User: What chemical problem does a binder face on this ATP-binding protein from Acidimicrobiales? I have its sequence and that of a 78-residue minibinder.

Target: MVGERAATSIVLEADPAQVSHARRFVRLAAECDDPAVIDDLQLIVSELFTNAVEHGVADTVQIAVSQRNDDLSVTVDSRGPTPGVGPATRWRVADPDALNGRGLGIVRHLADELVVEHDGDAFVVTATLLLRPRAGT

Starting binder: SEALNREEVRIQRLLARAADRQGTPEAFRDLVEAIKALQRAYYAVPPDRLMRFYARYEDRLARGEMSPDEFGRRVRAL

This is the structural model for those sequences.
Amino acid sequence: MVGERAATSIVLEADPAQVSHARRFVRLAAECDDPAVIDDLQLIVSELFTNAVEHGVADTVQIAVSQRNDDLSVTVDSRGPTPGVGPATRWRVADPDALNGRGLGIVRHLADELVVEHDGDAFVVTATLLLRPRAGT
Amino acid sequence: SEALNREEVRIQRLLARAADRQGTPEAFRDLVEAIKALQRAYYAVPPDRLMRFYARYEDRLARGEMSPDEFGRRVRAL
């Protein structure tokens, strides 16, 4: 993973038994050594993955990590292998607090930014953590 | 293991219900801290010991007899 934006992804079965694999994936994909950020990231992906398993429409869930110098994003996509239309016409941004409050409530609390997009029952959630510089340390 | 992961998800949902029953910002904070402690325990505690821990408290959580704060304290004592 080199450069300003690096992205990796994994596809997991939509099954709660896979939750530890989701956590391992984001821990390994993130190029960050701050334990507090890694703890938050693992909790975020666990909640997003579990939410996708519970409420998604597909047998699989895709998780992607995207990292820039000043932020780290995780995207959990519950659409499955045949994604819906693109974001231009049918995808709608939802109020994150209006969807599955308990699961997204934790993510809303921890993430610096949260975007939820959906088309019917299919949804994609992106959570972003801002990386603070540790200058002088 | 698959069994440990399934039980973890079940326990976390019981904790969320316990926090919802209290309905305070403090209960939500306690929920977040308890889940973080569980996720650390997943890597630090032998799987059989963690499964016995879950079995010991699952019914108390389900019956509303244990708060997220109490559960979190017991996780950190593992």
């Amino acid at each position: 993973m080199v450069g300003e934006r690096a992205a990796t992804s994994i596809v997991l079965e939509a099954d709660p038994a896979q939750v530890s694999h989701a956590r391992r994936f984001v821990r390994l994909a993130a190029e960050c050594d701050d334990p507090a950020v890694i703890d938050d990231l693992q909790l975020i992906v666990s909640e997003l993955f579990t939410n996708a398993v519970e409420h998604g429409v597909a047998d699989t869930v895709q998780i992607a990590v995207s990292q820039r110098n000043d932020d780290l994003s995780v995207t959990v996509d519950s659409r499955g292998p045949t994604p819906g239309v693109g974001p231009a016409t049918r995808w709608r941004v939802a109020d994150p607090d209006a969807l599955n409050g308990r699961g997204l409530g934790i993510v809303r609390h921890l993430a610096d930014e949260l975007v939820v997009e959906h088309d019917g029952d299919a949804f994609v959630v992106t959570a972003t953590l801002l990386l603070r510089p540790r200058a002088g340390t | 293991s698959e069994a440990l992961n399934r039980e973890e998800v079940r326990i976390q949902r019981l904790l969320a219900r316990a926090a919802d029953r209290q309905g305070t910002p403090e209960a939500f904070r306690d929920l977040v801290e308890a889940i973080k402690a569980l996720q650390r325990a997943y890597y630090a505690v032998p799987p059989d010991r963690l499964m016995r821990f879950y079995a010991r408290y699952e019914d108390r959580l389900a019956r509303g007899e244990m708060s997220p704060d109490e559960f979190g304290r017991r996780v950190r004592a593992l």

Advisor: The site is mostly helical and mixes acidic, basic and hydrophobic side chains, so a binder must pair charges while covering nonpolar patches. The structures and binding effects that follow, however plausible, are only computed predictions. Each variant is compared with the incumbent, the best design so far.

User: Binder F28, in helix 2, packs against target G105, I106 and H109. Is F28M bad news for binding?

Advisor: No, good news: predicted binding rises sharply, and this variant becomes the incumbent. Methionine touches the same residues, so the contacts alone don't explain the gain. Its flexible chain may fit this patch better than a rigid ring.

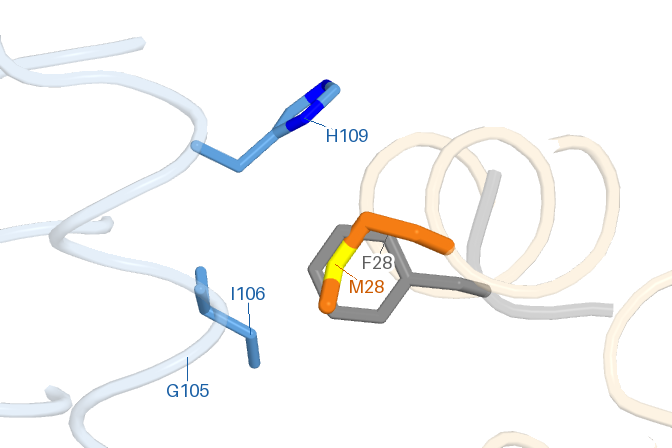
F28M beside target G105, I106 and H109, with the old side chain gray, the new one orange and target residues blue. Throughout, dashed lines are the polar contacts of just the one model drawn; a bond that most other predictions lack is treated as absent in the text.

User: In helix 1, binder E8 forms a salt bridge with target R23. Does E8W loosen the hold?

Advisor: Yes, the modelled hold is greatly reduced. The variant has no reliable docking arrangement, so its contacts are unknown. Tryptophan removes the arginine's charge partner and adds bulk, and either could be responsible.

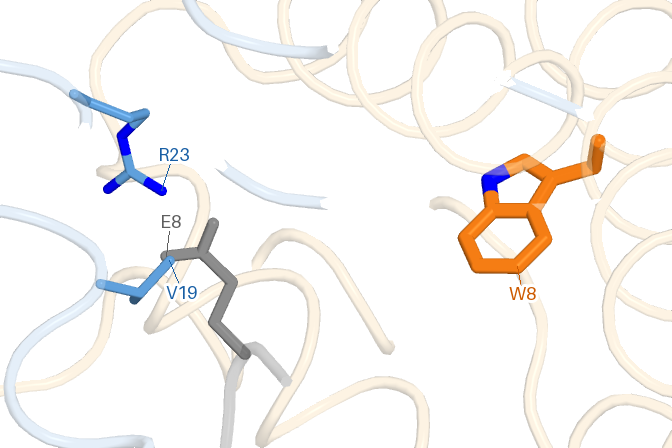
E8W overlaid on the incumbent's pose, near target V19 and R23.

User: Binder N5, also in helix 1, hydrogen-bonds to target S20 and the backbone of A17, and packs against A17 and V19. Which way does binding move with N5Y?

Advisor: Steeply downward in the prediction, with no trustworthy placement on the target. A large ring probably cannot sit where the small amide makes its close hydrogen bonds.

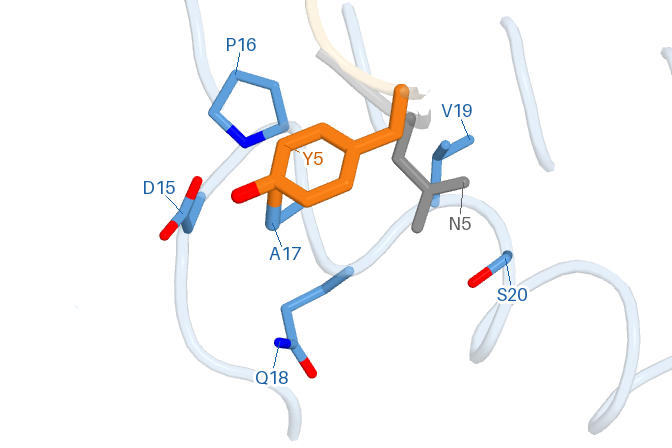
N5Y beside the target stretch from D15 to S20.

User: Binder L31, in helix 2, rests on target I106. Would L31A be bad news?

Advisor: Yes, predicted binding falls. Alanine only grazes I106. Elsewhere, binder R13 gains packing with target T50 and binder V32 with target L43 and L110, while binder Q39 loses target L43. These shifts apparently don't make up for leucine's hydrophobic reach.

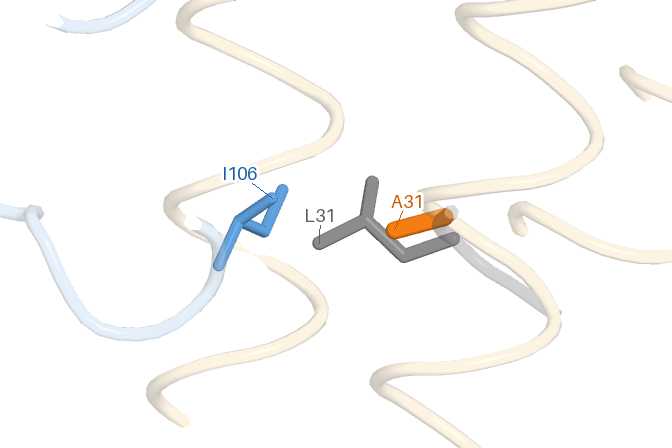
L31A beside target I106.

User: Near the start of helix 1, binder E2 packs against target A17. Does binding suffer with E2V?

Advisor: Yes, it is expected to suffer. Valine still touches A17, but binder R6 loses its packing there, and binder M28 loses target G105. The mutation may shift how the whole binder sits.

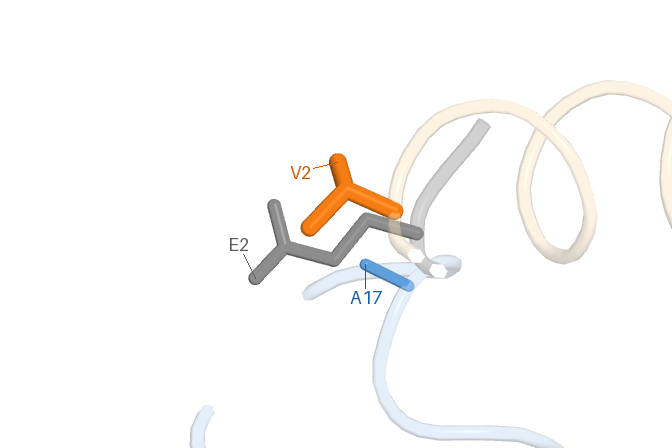
E2V beside target A17.

User: Binder Q12, in helix 1, only brushes target S46 and E47. Does Q12M weaken the grip?

Advisor: Yes, the computed grip is much weaker, and the variant cannot be placed with confidence. Such faint original contacts don't explain this, though a polar amide may suit those polar neighbours better than methionine does.

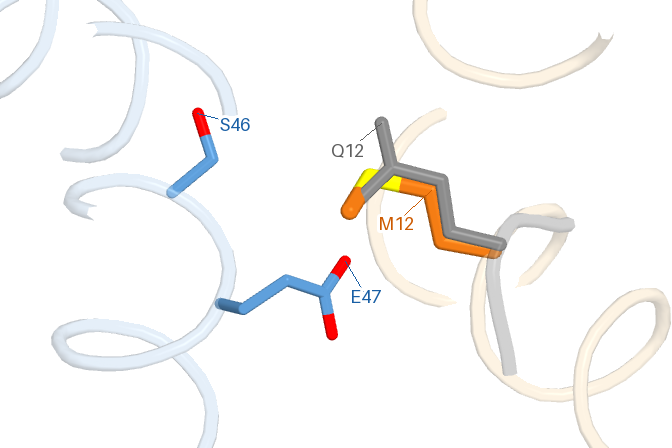
Q12M beside target S46 and E47.

User: Back at binder E2, which lies against target A17, where does E2L take binding?

Advisor: Far downward, by prediction. Leucine keeps the A17 contact, so the contacts offer no explanation. Both hydrophobic replacements fare worse than glutamate, which suggests that touching A17 is not enough.

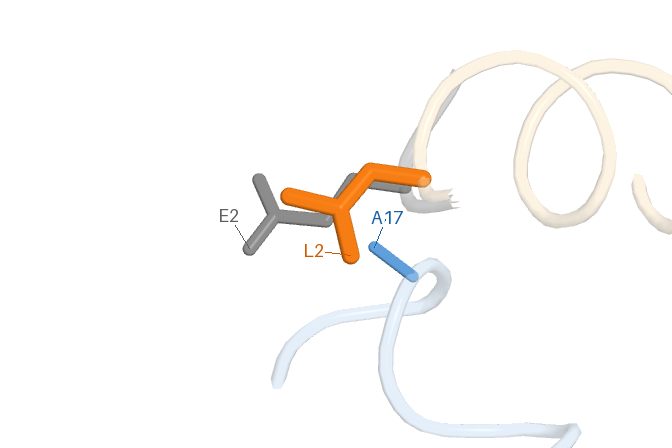
E2L beside target A17.

User: In the incumbent, binder R13 in helix 1 forms a salt bridge with target E54. Is R13M bad news?

Advisor: Yes, very bad news for predicted binding. Methionine packs against target T50 and E54, but the salt bridge is gone, and binder Q39 loses target L43. A neutral chain is probably a poor substitute for a positive charge beside an acid.

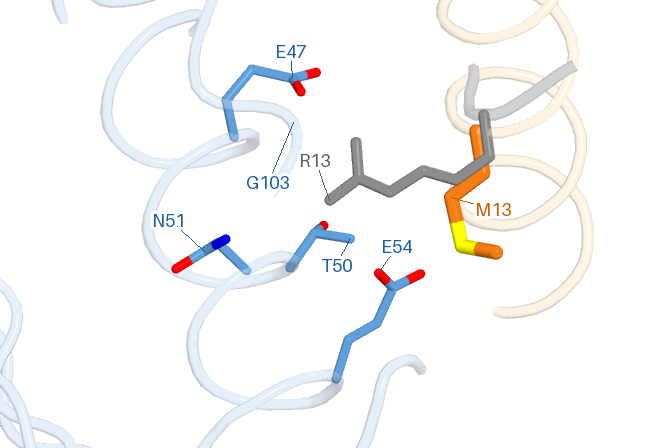
R13M among target E47, T50, N51, E54 and G103.

User: Binder N5 still has its hydrogen bonds to target A17 and S20, and its packing with V19. Does N5T hurt binding?

Advisor: Yes, modelled binding suffers badly, and no dependable pose emerges. Threonine is small and polar, but it branches close to the backbone and may not reach where asparagine does.

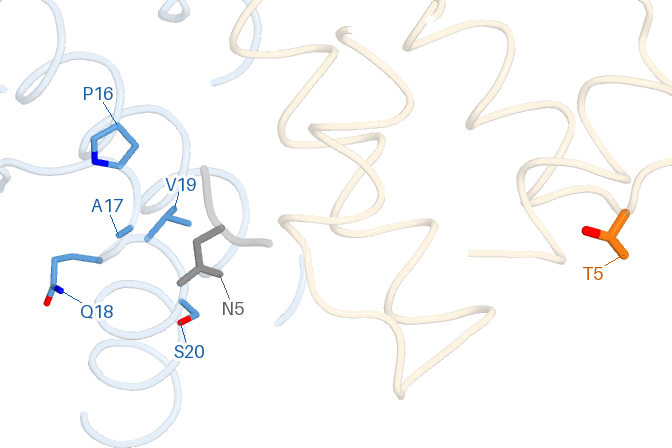
N5T overlaid on the incumbent's pose, near target P16 to S20.

User: With the same asparagine contacts at target A17, V19 and S20 at stake, does N5D reduce the hold?

Advisor: No, the predicted hold becomes firmer, and N5D joins F28M in the incumbent. Aspartate packs against target A17, V19 and S20 and hydrogen-bonds to both the side chain and backbone of S20, while the bond to the A17 backbone disappears. Unlike tyrosine or threonine, it keeps asparagine's shape. Its negative charge may also suit the start of this target helix, since helix starts tend to attract anions.

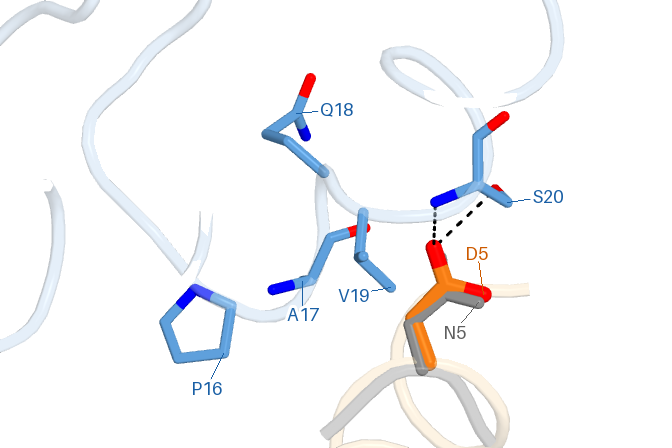
N5D beside the target stretch from P16 to S20.

User: Binder R13 now forms salt bridges with target E47 and E54 and a hydrogen bond with T50. Which direction does binding move with R13L?

Advisor: Sharply downward in the model. Leucine merely packs against T50. As with methionine, the likely cost is leaving the target's glutamates without their positive partner.

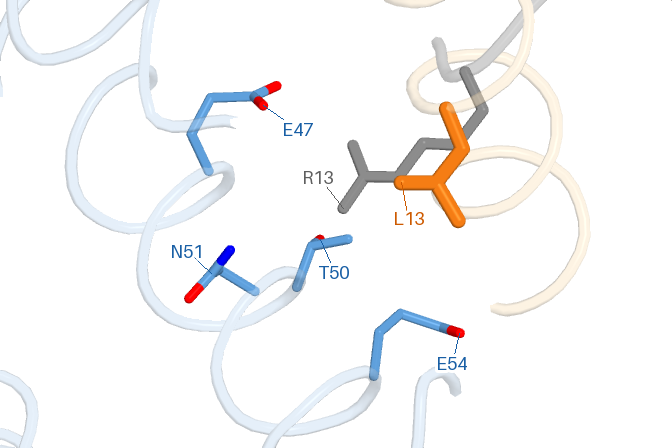
R13L among target E47, T50, N51 and E54.

User: Binder E2 still packs against target A17. Is E2D bad news?

Advisor: Yes, predicted binding drops greatly, and the variant's position on the target is uncertain. Aspartate keeps the charge on a shorter chain. Taken with valine and leucine, this suggests that glutamate's length and polarity may matter together, though the contacts don't show why.

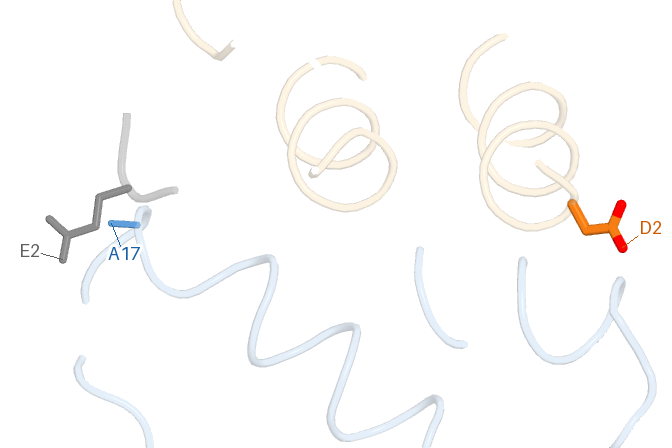
E2D overlaid on the incumbent's pose, near target A17.

User: Binder Q22, in helix 1, makes no consistent contact with the target. Does Q22V harm binding?

Advisor: Yes, computed binding suffers heavily, with no credible docked arrangement. No interface contact accounts for this. Valine is a poorer helix former than glutamine, so it might disturb the binder's own fold.

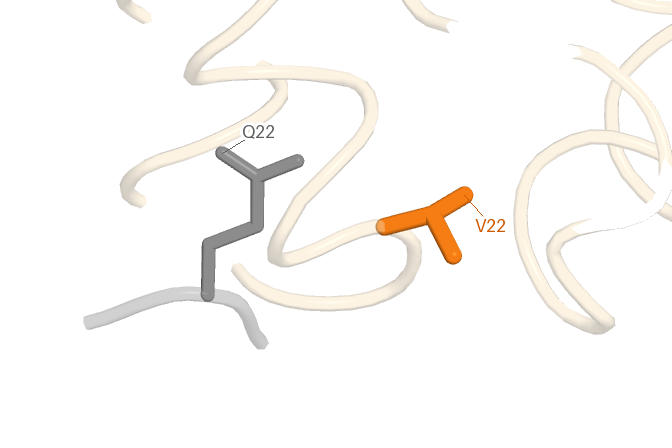
Q22V overlaid on the incumbent's pose, with no target residue close enough to draw.

User: Binder R6, in helix 1, forms a salt bridge with D15 in a target loop and packs against target A17. Does R6E loosen the hold?

Advisor: Yes, the expected hold is far looser. Glutamate makes no lasting target contact, and the salt bridge between binder R40 and target D39 also goes. The reversed charge probably repels D15.

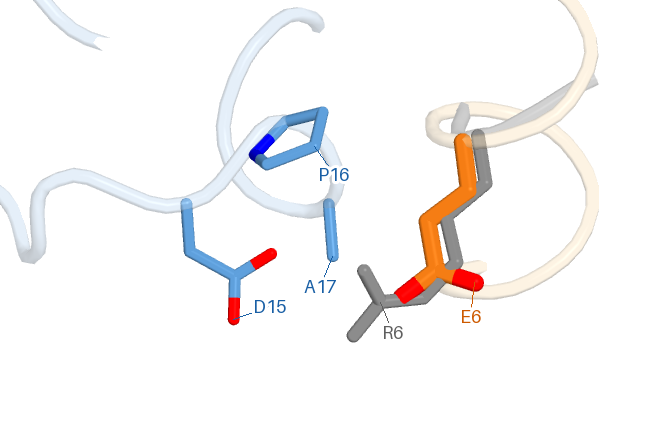
R6E beside target D15, P16 and A17.

User: Starting again from that arginine on target D15 and A17, which way does binding go with R6K?

Advisor: A long way down in the prediction, and the pose is too uncertain to read contacts from. Lysine is still positive, so charge alone seems insufficient. Both replacements lack arginine's reach and its flat guanidinium group, which pairs well with a carboxylate.

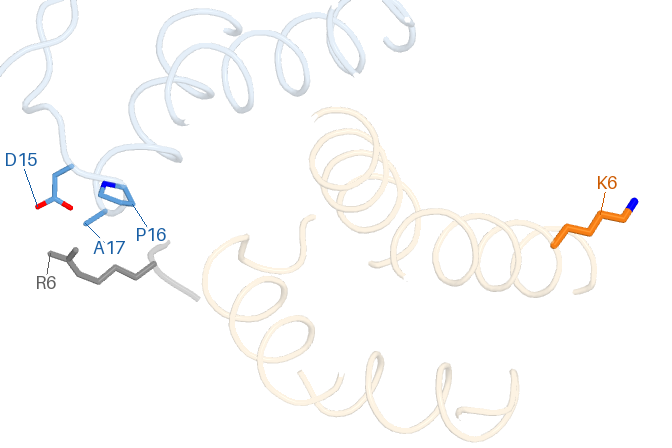
R6K overlaid on the incumbent's pose, near target D15, P16 and A17.

User: In the incumbent, binder Q39 in helix 2 packs against target R23. Would Q39T be bad news?

Advisor: Yes, modelled binding declines. Threonine still touches R23, but binder Y43 loses its hydrogen bond to target R27. The shorter, branched side chain may alter how this part of the helix rests on the target.

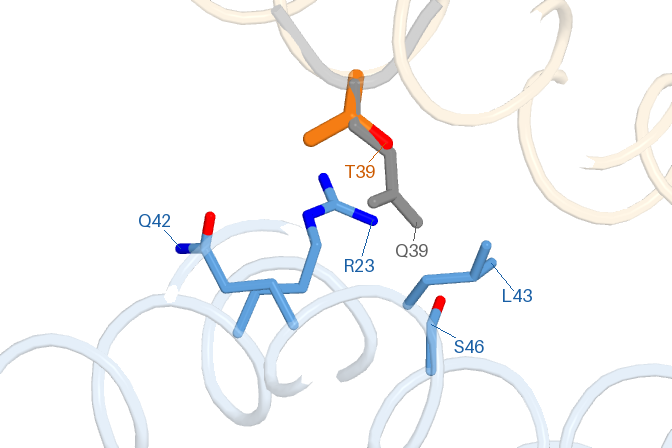
Q39T among target R23, Q42, L43 and S46.

User: Binder R40, in helix 2, forms a salt bridge with target D39. Is R40K bad for binding?

Advisor: No, it's neutral news: predicted binding is about the same, and the incumbent keeps its arginine. Lysine preserves the salt bridge, so either positive group seems adequate here.

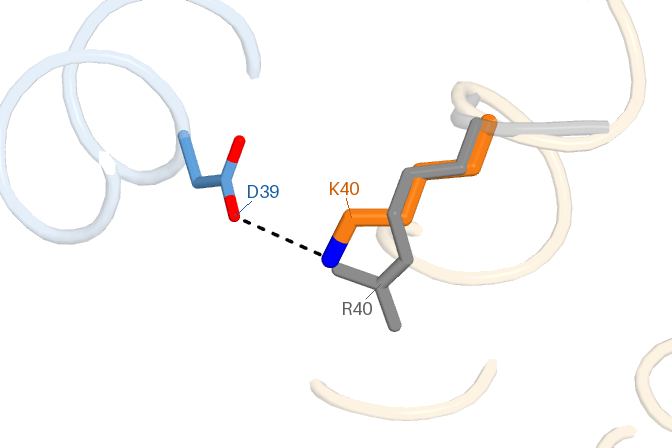
R40K beside target D39.

User: Which design is best overall?

Advisor: The one carrying F28M and N5D. It is predicted to bind far better than the starting binder, and its interface is modelled with confidence.

Final binder: SEALDREEVRIQRLLARAADRQGTPEAMRDLVEAIKALQRAYYAVPPDRLMRFYARYEDRLARGEMSPDEFGRRVRAL

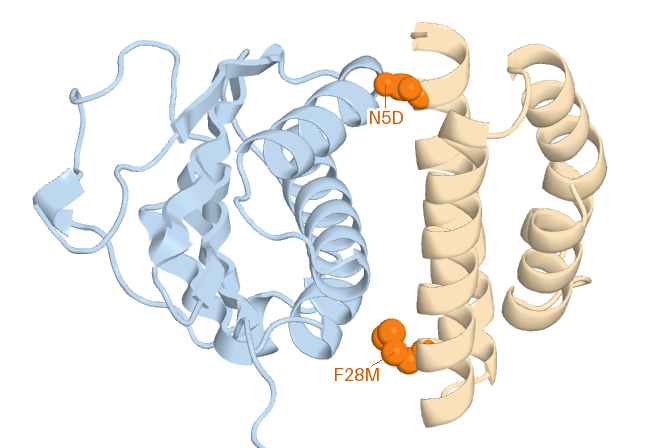
The whole final complex, with the target pale blue, the binder pale orange and the side chains that differ from the start as orange spheres.

User: What does this target want from a binder?

Advisor: Along binder helix 1, the predictions favor closely matched polar side chains. Aspartate at position 5 hydrogen-bonds to target S20, arginine at 6 pairs with target D15, glutamate at 8 with target R23, and arginine at 13 with target E47 and E54. They also favor keeping binder E2, Q12 and Q22, for reasons the contacts leave unclear.

Along helix 2, they favor methionine at 28 and leucine at 31 over the hydrophobic patch around target I106, glutamine at 39 beside target R23, and arginine or lysine at 40 for target D39. Binder V9, I35, K36, Y42 and Y43 also touch the target, but their importance is untested.

The predictions argue against replacing salt bridges with hydrophobic side chains, reversing the charge facing target D15, putting a bulky ring or threonine at binder position 5, and trimming binder L31. Even mutations that keep the charge need care, since lysine is tolerated at binder position 40 but not at 6, and aspartate does not stand in for glutamate at 2.